The target is a deazaflavin-dependent nitroreductase family protein from Segniliparus: MAEGAYIFPKWFDRLQVTFMNPLVVKAAPYLPGFAQVVHKGRTSGKTFRTPVNPVQTKGRFVATLGHGTYTDWVRNLIAAGEGEVRFLGRSHRISNFRIVPPGDPGAGLPYIARKALKRIAVFTADID

The starting binder is a nanobody (VHH): EVQLVESGGGLVQAGGSLRLSCVASGIDVSIAFLAWYRQPPGNERDWVATILLKLISYADSVKGRFTVSRDNAKNTLYLQMNSLEPEDTATYYCWDDENRIWGQGTLVTVSS

Predicted complex (target, then binder):
Amino acid sequence: MAEGAYIFPKWFDRLQVTFMNPLVVKAAPYLPGFAQVVHKGRTSGKTFRTPVNPVQTKGRFVATLGHGTYTDWVRNLIAAGEGEVRFLGRSHRISNFRIVPPGDPGAGLPYIARKALKRIAVFTADID
Amino acid sequence: EVQLVESGGGLVQAGGSLRLSCVASGIDVSIAFLAWYRQPPGNERDWVATILLKLISYADSVKGRFTVSRDNAKNTLYLQMNSLEPEDTATYYCWDDENRIWGQGTLVTVSS
Repeated sequence: MAEGAYIFPKWFDRLQVTFMNPLVVKAAPYLPGFAQVVHKGRTSGKTFRTPVNPVQTKGRFVATLGHGTYTDWVRNLIAAGEGEVRFLGRSHRISNFRIVPPGDPGAGLPYIARKALKRIAVFTADID
Repeated sequence: EVQLVESGGGLVQAGGSLRLSCVASGIDVSIAFLAWYRQPPGNERDWVATILLKLISYADSVKGRFTVSRDNAKNTLYLQMNSLEPEDTATYYCWDDENRIWGQGTLVTVSS
């Protein structure tokens, strides 16, 4: 992935790799700046929990989608039409999913998301 | 190897209709994150529509006139364009977000 594909520092890619660490996966719903997406497999029906770094969790759930960060969890959420995110020790239902494609100005989205849209897509959802 | 091939462009009168096709290989259209973009003459590429599974989105300028669909058996993405206006004149591109691949484009010209 070219450096210009992300608006974050290079150490941010290492942070995403850290999400494969079993301790980080279990701790994510309790750490500031982290969330855990709970999603059901499209074919298996099994529940999965994927840690993410959302750019907004107040009012709406907003997360940038790098190549390796939106594979199964995004598709599983879209297929189900609803899902759950856990952050700061609490569970939240999410719905009304949208994908904002690269090149969209991102009106109403936070600055980090609008900057990211120069190169990558953004996932948004309503928090119930 | 991922490839996207657009077709169906041409000259059409204002108010007319046209269906664009994007035949994909190397990816599964049923689950891929695909989009239509267009580049008007002398301008930058603009987003038109996005599809991922059942989630479809349109730019405000084309809502109600354009419809995205796909045929999974043919591994093909479609853009049905109705009520065409001269402002819709552009080269239309299919985009695969995951692989960052553009098709070669198909020119649509809408005459007054």

The site combines the target's helical residues T71, V74, R75, I78, A79, A80 and R119, strand residues R98 and I99, and loop residues including R42, F97, P101, P102 and A121. It mixes basic and hydrophobic side chains. The nanobody meets it with all three CDR loops and with framework residues Y37 and W47.

Every structure and binding effect described here comes from calculation, not experiment. Residues are numbered sequentially along each chain, without an antibody numbering scheme. Each round makes one substitution in the template, the best design so far.

## Round 1: position 98

The binder changes from E to D at position 98 in CDR3, where the glutamate rests against target Y70 and forms a salt bridge with R75. The variant is predicted to bind worse and is set aside. No reliable complex emerges. Aspartate keeps the charge but is one methylene shorter, so the likely problem is fit.

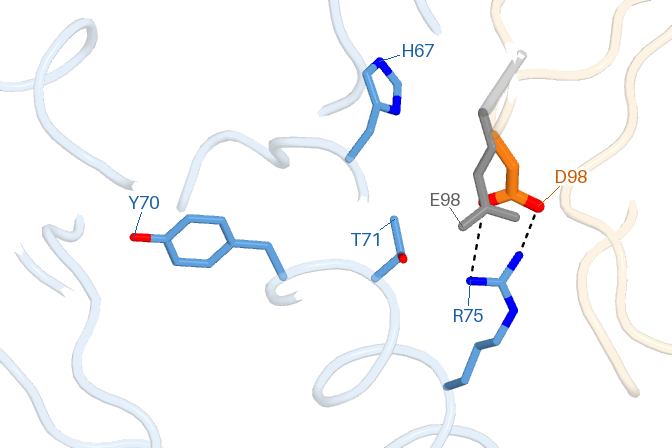
E to D at position 98 near target H67, Y70, T71 and R75, with the old side chain gray, the new one orange and target residues blue. The close-ups each come from a single predicted structure, whose polar contacts are dashed; a bond that most other predictions lack is treated as absent in the text.

## Round 2: position 50

In CDR2, the substitution is T to R at position 50, a residue that only grazes target P101. Predicted affinity decreases sharply, and the threonine stays. The binder's placement becomes uncertain. A long, positive side chain may be hard to accommodate here, on a target surface already rich in arginine.

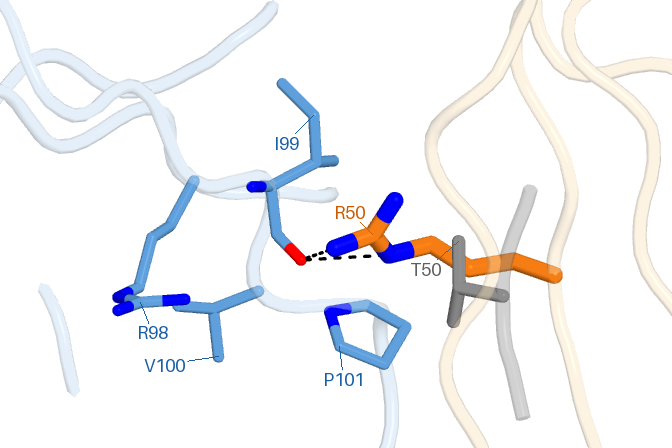
T to R at position 50, with target R98, I99, V100 and P101.

## Round 3: position 97

This round tries D to Y at position 97 in CDR3, replacing an aspartate that hydrogen-bonds to target Y70. Predicted affinity is essentially unchanged, so the template stands. The tyrosine gives up that bond and lies against target P102, while binder L55 takes over from L52 in touching target I99. The gains and losses seem to cancel.

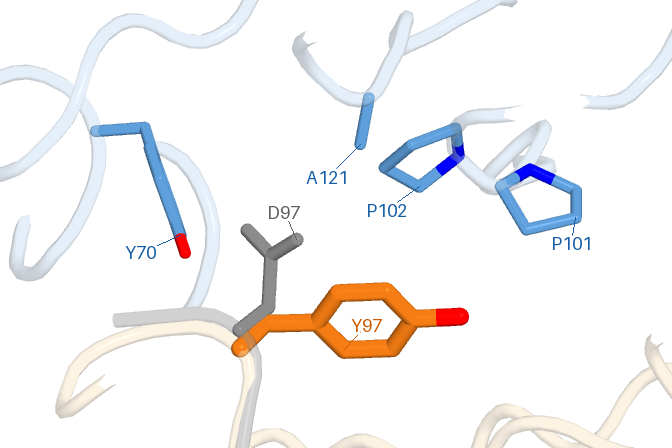
D to Y at position 97, with target Y70, P101, P102 and A121.

## Round 4: position 97

The same aspartate, with its hydrogen bond to target Y70, undergoes D to T at position 97. This design is predicted to bind worse and is dropped. Its binding mode is unresolved. Threonine branches close to the backbone and may be poorly shaped to reach either Y70 or P102 on the target.

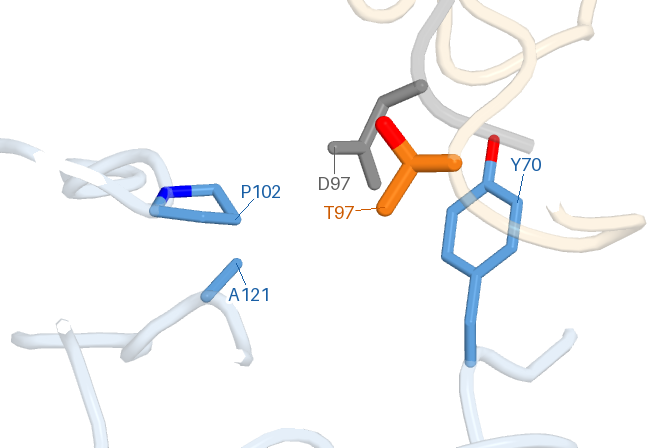
D to T at position 97, with target Y70, P102 and A121.

## Round 5: position 33

The substitution F to S at position 33 replaces a CDR1 ring that sits against target Y70, I99 and A121. Predicted affinity falls steeply, and the phenylalanine is retained. The model finds no dependable arrangement of the two proteins. A small, polar serine probably leaves a gap where the ring covered hydrophobic surface.

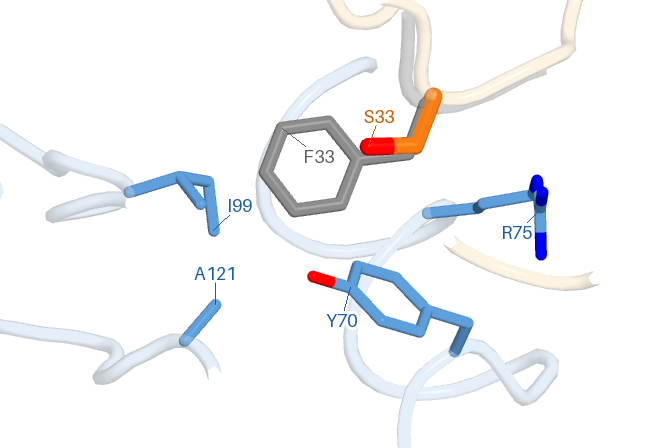
F to S at position 33, with target Y70, R75, I99 and A121.

## Round 6: position 100

Binder R100 in CDR3 hydrogen-bonds to the backbone of target R119. With R to G at position 100, the design is predicted to bind much worse, and the template is unchanged. The complex is too uncertain to inspect. Glycine has no side chain to reach the target and also makes loops more flexible; either could explain the loss.

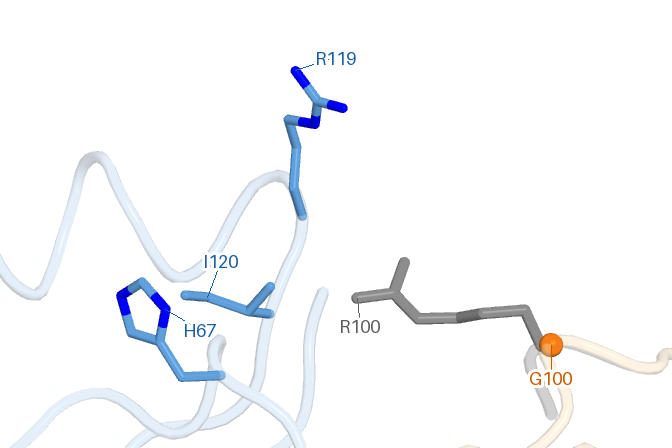
R to G at position 100, with target H67, R119 and I120.

## Round 7: position 31

Next comes I to T at position 31 in CDR1, where the binder's backbone hydrogen-bonds to target R75. Predicted affinity holds about level, and the substitution is not adopted. The bond survives, and binder L55 picks up a contact with target I99. An interaction made through the main chain plausibly asks little of the side chain.

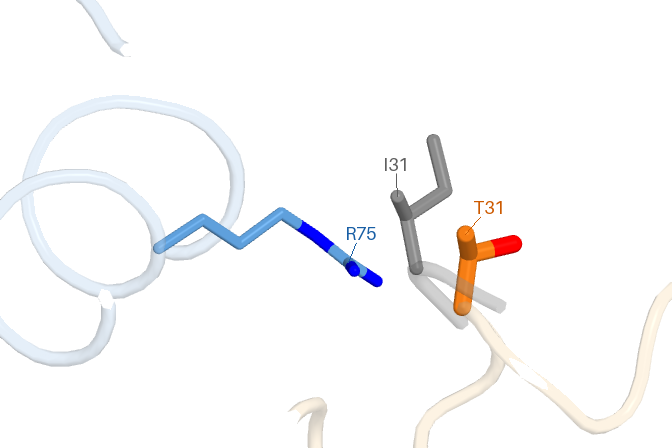
I to T at position 31, with target R75.

## Round 8: position 52

Binder L52 in CDR2 nestles against target R75, I78 and I99, and the substitution is L to T at position 52. A large decrease in predicted affinity follows, so leucine remains. No trustworthy binding geometry is obtained. Shorter and more polar, threonine presumably cannot fill the space between the target's helix and strand.

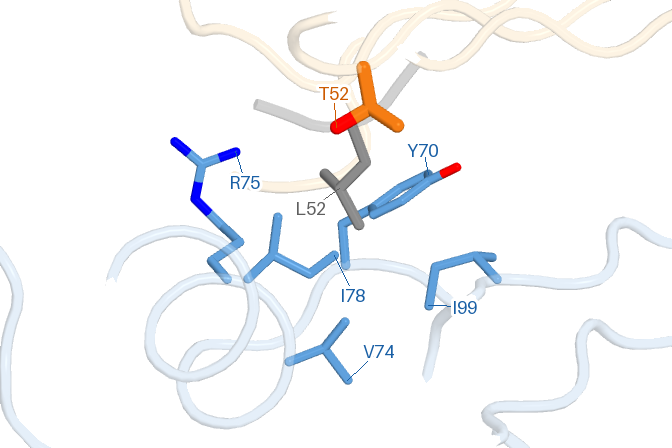
L to T at position 52, with target Y70, V74, R75, I78 and I99.

## Round 9: position 97

The substitution D to N at position 97 turns the carboxylate that hydrogen-bonds to target Y70 into an amide. Predicted affinity increases, and this design becomes the template. Asparagine keeps the bond and also touches target P102. It may benefit from combining contacts that aspartate and tyrosine each make separately.

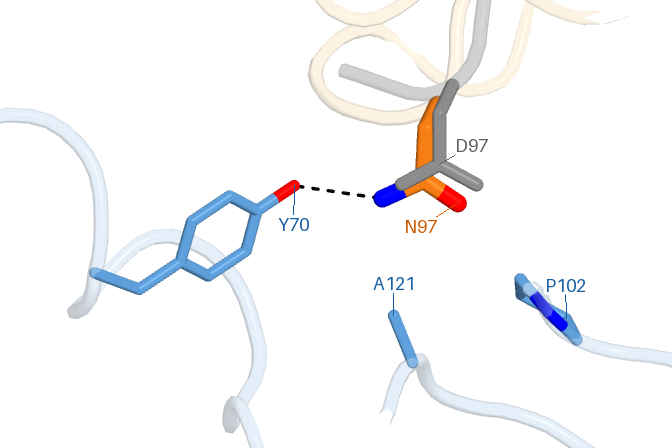
D to N at position 97, with target Y70, P102 and A121.

## Round 10: position 57

On the N97 template, the substitution is S to L at position 57, a CDR2 serine that just brushes target I99. The variant is predicted to bind far worse and is discarded. It has no well-defined position on the target. Although leucine might seem a natural partner for isoleucine, its branched, nonpolar side chain may be a poor match for the polar backbone of this strand.

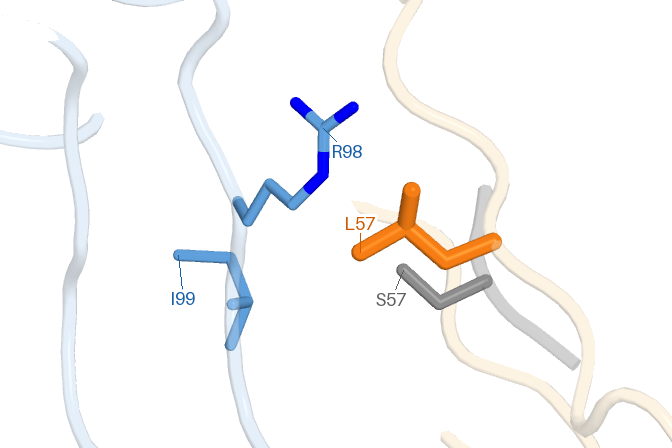
S to L at position 57, with target R98 and I99.

## Round 11: position 31

Here the binder goes from I to E at position 31, whose backbone hydrogen-bonds to target R75. The design is predicted to bind better, and E31 joins N97 in the template. The backbone bond persists, and the glutamate forms a salt bridge with target R42. Binder Y37 settles against target P102, while F33 and N97 both lose contact with target Y70. An acid suits these basic neighbours, but with so much shifting, the gain cannot be assigned to the salt bridge alone.

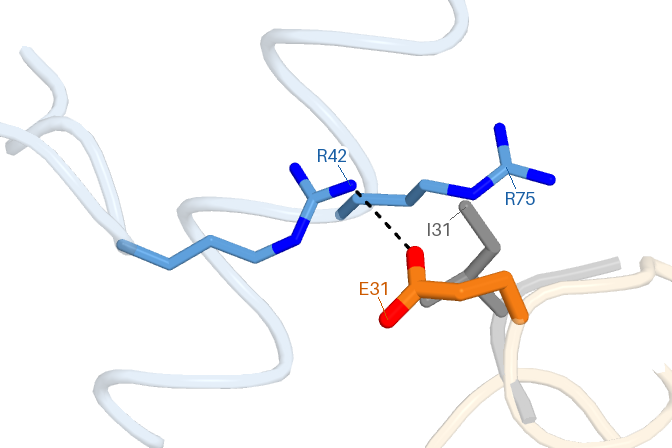
I to E at position 31, with target R42 and R75.

## Round 12: position 98

The substitution E to D at position 98 returns on the current template, where the glutamate leans on target T71 and pairs with R75. Predicted affinity decreases again, and E98 stays. Aspartate preserves the salt bridge but touches Y70 instead of T71, and binder R100 loses its bond to the target R119 backbone. The shorter side chain may keep its charged partner only by displacing CDR3.

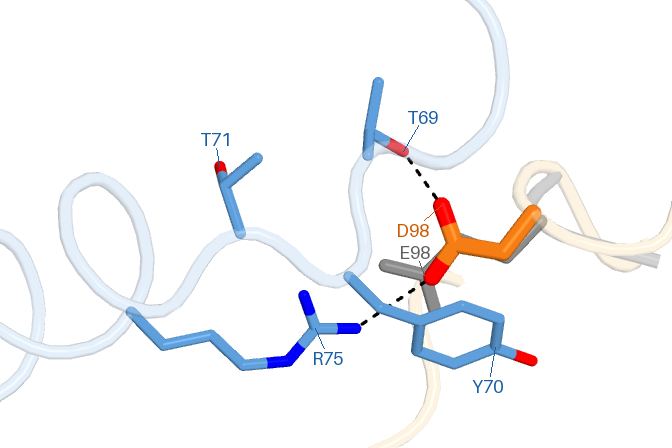
E to D at position 98, with target T69, Y70, T71 and R75.

## Round 13: position 57

The substitution S to A at position 57 removes the hydroxyl from a residue in marginal contact with target I99. This variant is predicted to bind worse and is not kept. Alanine makes no consistent contact with the target. Binder N97 regains its bond to target Y70, while Y37 loses its close fit against P102. Together with the leucine result, this suggests that position 57 prefers a polar group.

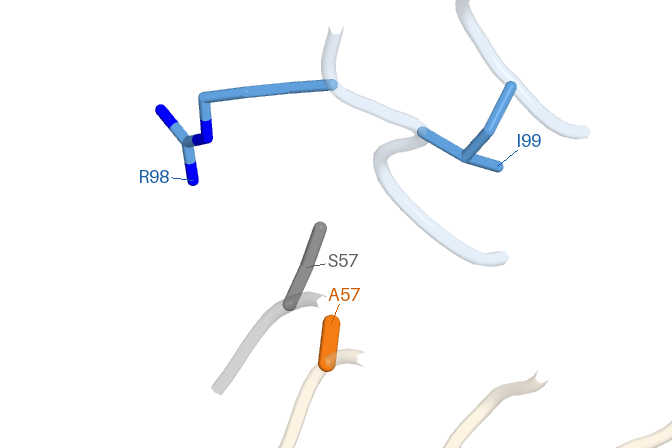
S to A at position 57, with target R98 and I99.

## Round 14: position 57

The serine at the fringe of target I99 is replaced once more, by S to Q at position 57. Predicted affinity increases greatly, and the template now carries E31, Q57 and N97. Glutamine lies along target R98 and I99 and hydrogen-bonds to the I99 backbone. Its reach and polar tip probably outweigh the nonpolar contacts lost between binder Y37 and target P102, L53 and I78, and L55 and F97.

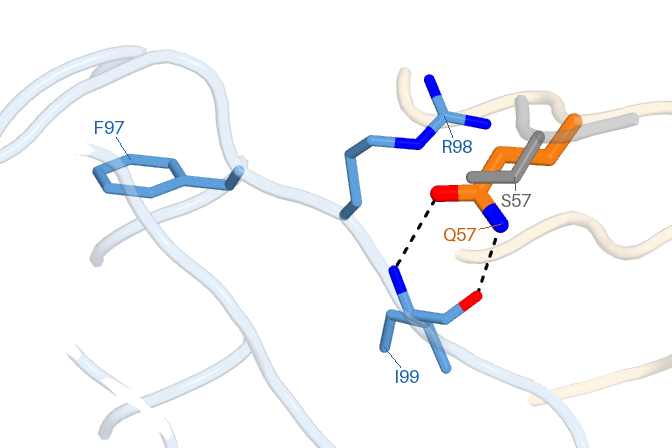
S to Q at position 57, with target F97, R98 and I99.

## Round 15: position 52

This round makes L to Q at position 52, where leucine now contacts target R75 and I78. The result is predicted to bind much worse, leaving the template as it is. Glutamine touches only I78, and although binder L53 also reaches I78, the backbone bond from E31 to target R75 disappears. Both polar replacements at this position point to a need for hydrophobic bulk.

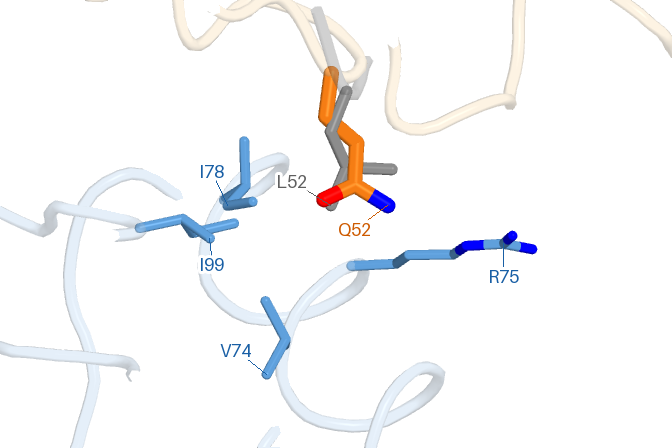
L to Q at position 52, with target V74, R75, I78 and I99.

## Round 16: position 57

The substitution Q to L at position 57 replaces the glutamine that runs along target R98 and I99 and bonds to the I99 backbone. Predicted affinity drops heavily, so Q57 is retained. As in round 10, the model cannot place the binder with assurance. Leucine has similar bulk but no hydrogen-bonding group, which suggests that size alone is insufficient.

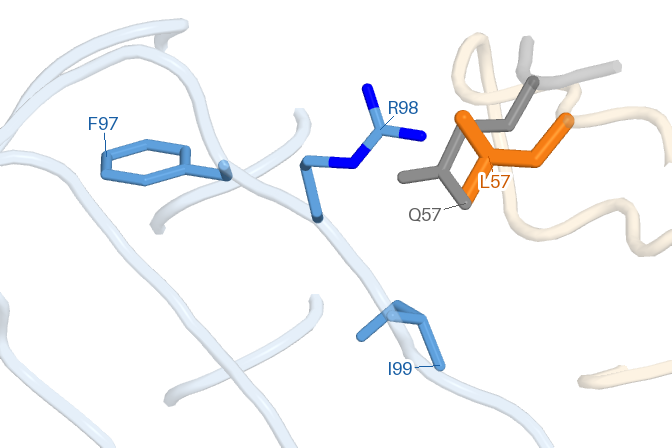
Q to L at position 57, with target F97, R98 and I99.

## Round 17: position 53

Binder L53 in CDR2 rests against target R75. After L to F at position 53, predicted affinity decreases markedly, and the variant is rejected. The ring touches target R42, R75 and I78, and binder R100 gains a hydrogen bond to target H67. However, binder K54 loses its hold on target I78 and A79, including a hydrogen bond to the A79 backbone. The larger side chain apparently gains contacts at its neighbour's expense.

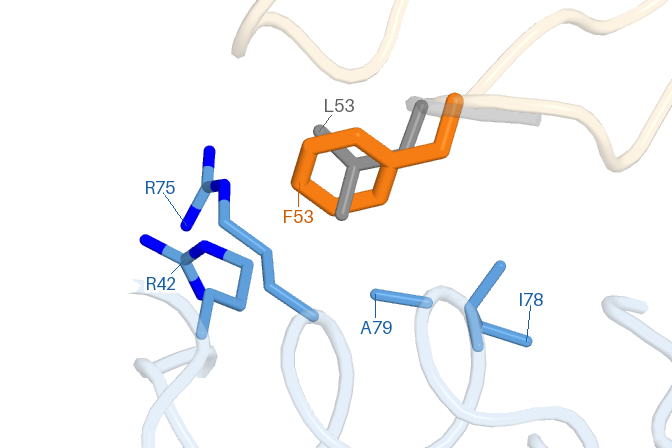
L to F at position 53, with target R42, R75, I78 and A79.

## Round 18: position 31

The substitution E to N at position 31 neutralizes a residue that now forms salt bridges with target R42 and R75, besides its backbone bond to R75. Predicted affinity hardly moves, and the template keeps E31. Only the backbone bond remains. The salt bridges therefore seem to add little on this template, perhaps because pairing charges costs them their interactions with water.

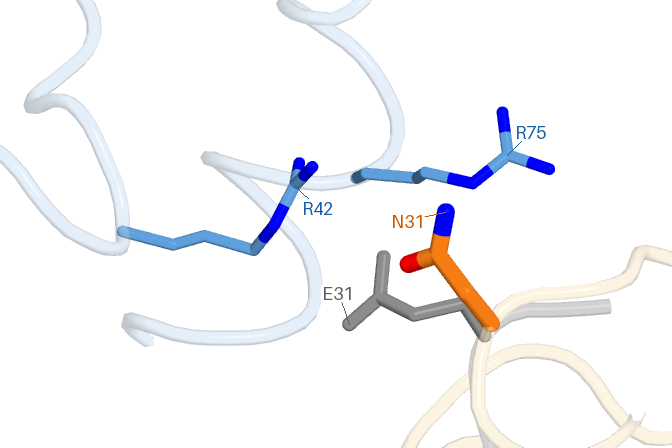
E to N at position 31, with target R42 and R75.

## Round 19: position 32

In CDR1, A to L at position 32 enlarges a residue that skims target R75. The design is predicted to bind worse, so the alanine stays. Leucine likewise only skims R75, and binder L53 gains a contact with target I78. These contacts do not explain the decrease.

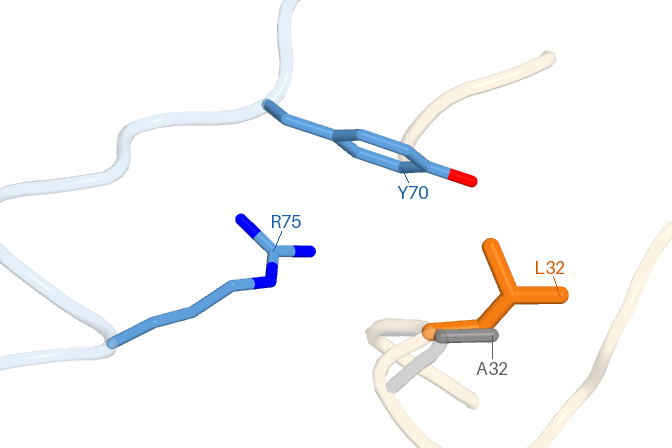
A to L at position 32, with target Y70 and R75.

## The resulting design

The best design overall comes from round 14 and combines I to E at position 31, S to Q at position 57 and D to N at position 97. It is predicted to bind far better than the starting nanobody, and its interface is modelled with confidence.

Its sequence is: EVQLVESGGGLVQAGGSLRLSCVASGIDVSEAFLAWYRQPPGNERDWVATILLKLIQYADSVKGRFTVSRDNAKNTLYLQMNSLEPEDTATYYCWDNENRIWGQGTLVTVSS

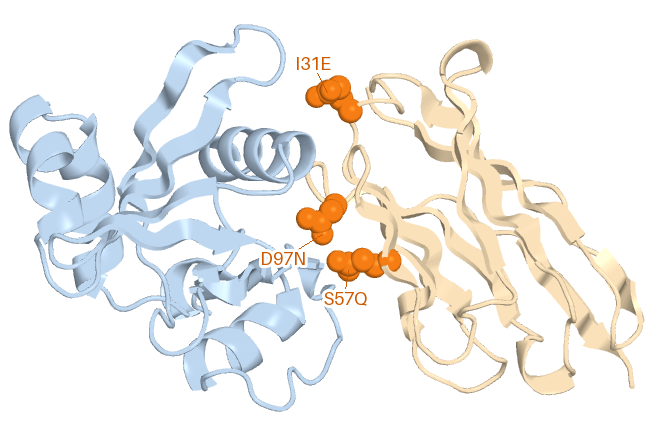
The whole final complex, with the target pale blue, the binder pale orange and side chains that differ from the start shown as orange spheres.

## What this target wants from a binder

The predictions favor hydrophobic cover for target I78, I99 and the nonpolar stem of R75, supplied by binder F33, L52, L53 and L55. They also favor polar groups that reach the target's backbone: binder Q57 to I99, K54 to A79, R100 to R119 and Y37 to P102, with W47 resting on P101 alongside. Of the substitutions tried, the long, neutral amide at position 57 brings the largest predicted gain.

Target R75 pairs with binder E98, where glutamate is preferred to aspartate, and with the backbone of position 31, where glutamate and asparagine serve about equally. Asparagine is favored at position 97, although it has no steady target contact in the final model.

The predictions argue against small or polar replacements for binder F33 and L52, leucine or alanine at 57, threonine at 97 and glycine at 100. They also disfavor added bulk in the form of leucine at 32, arginine at 50 or phenylalanine at 53.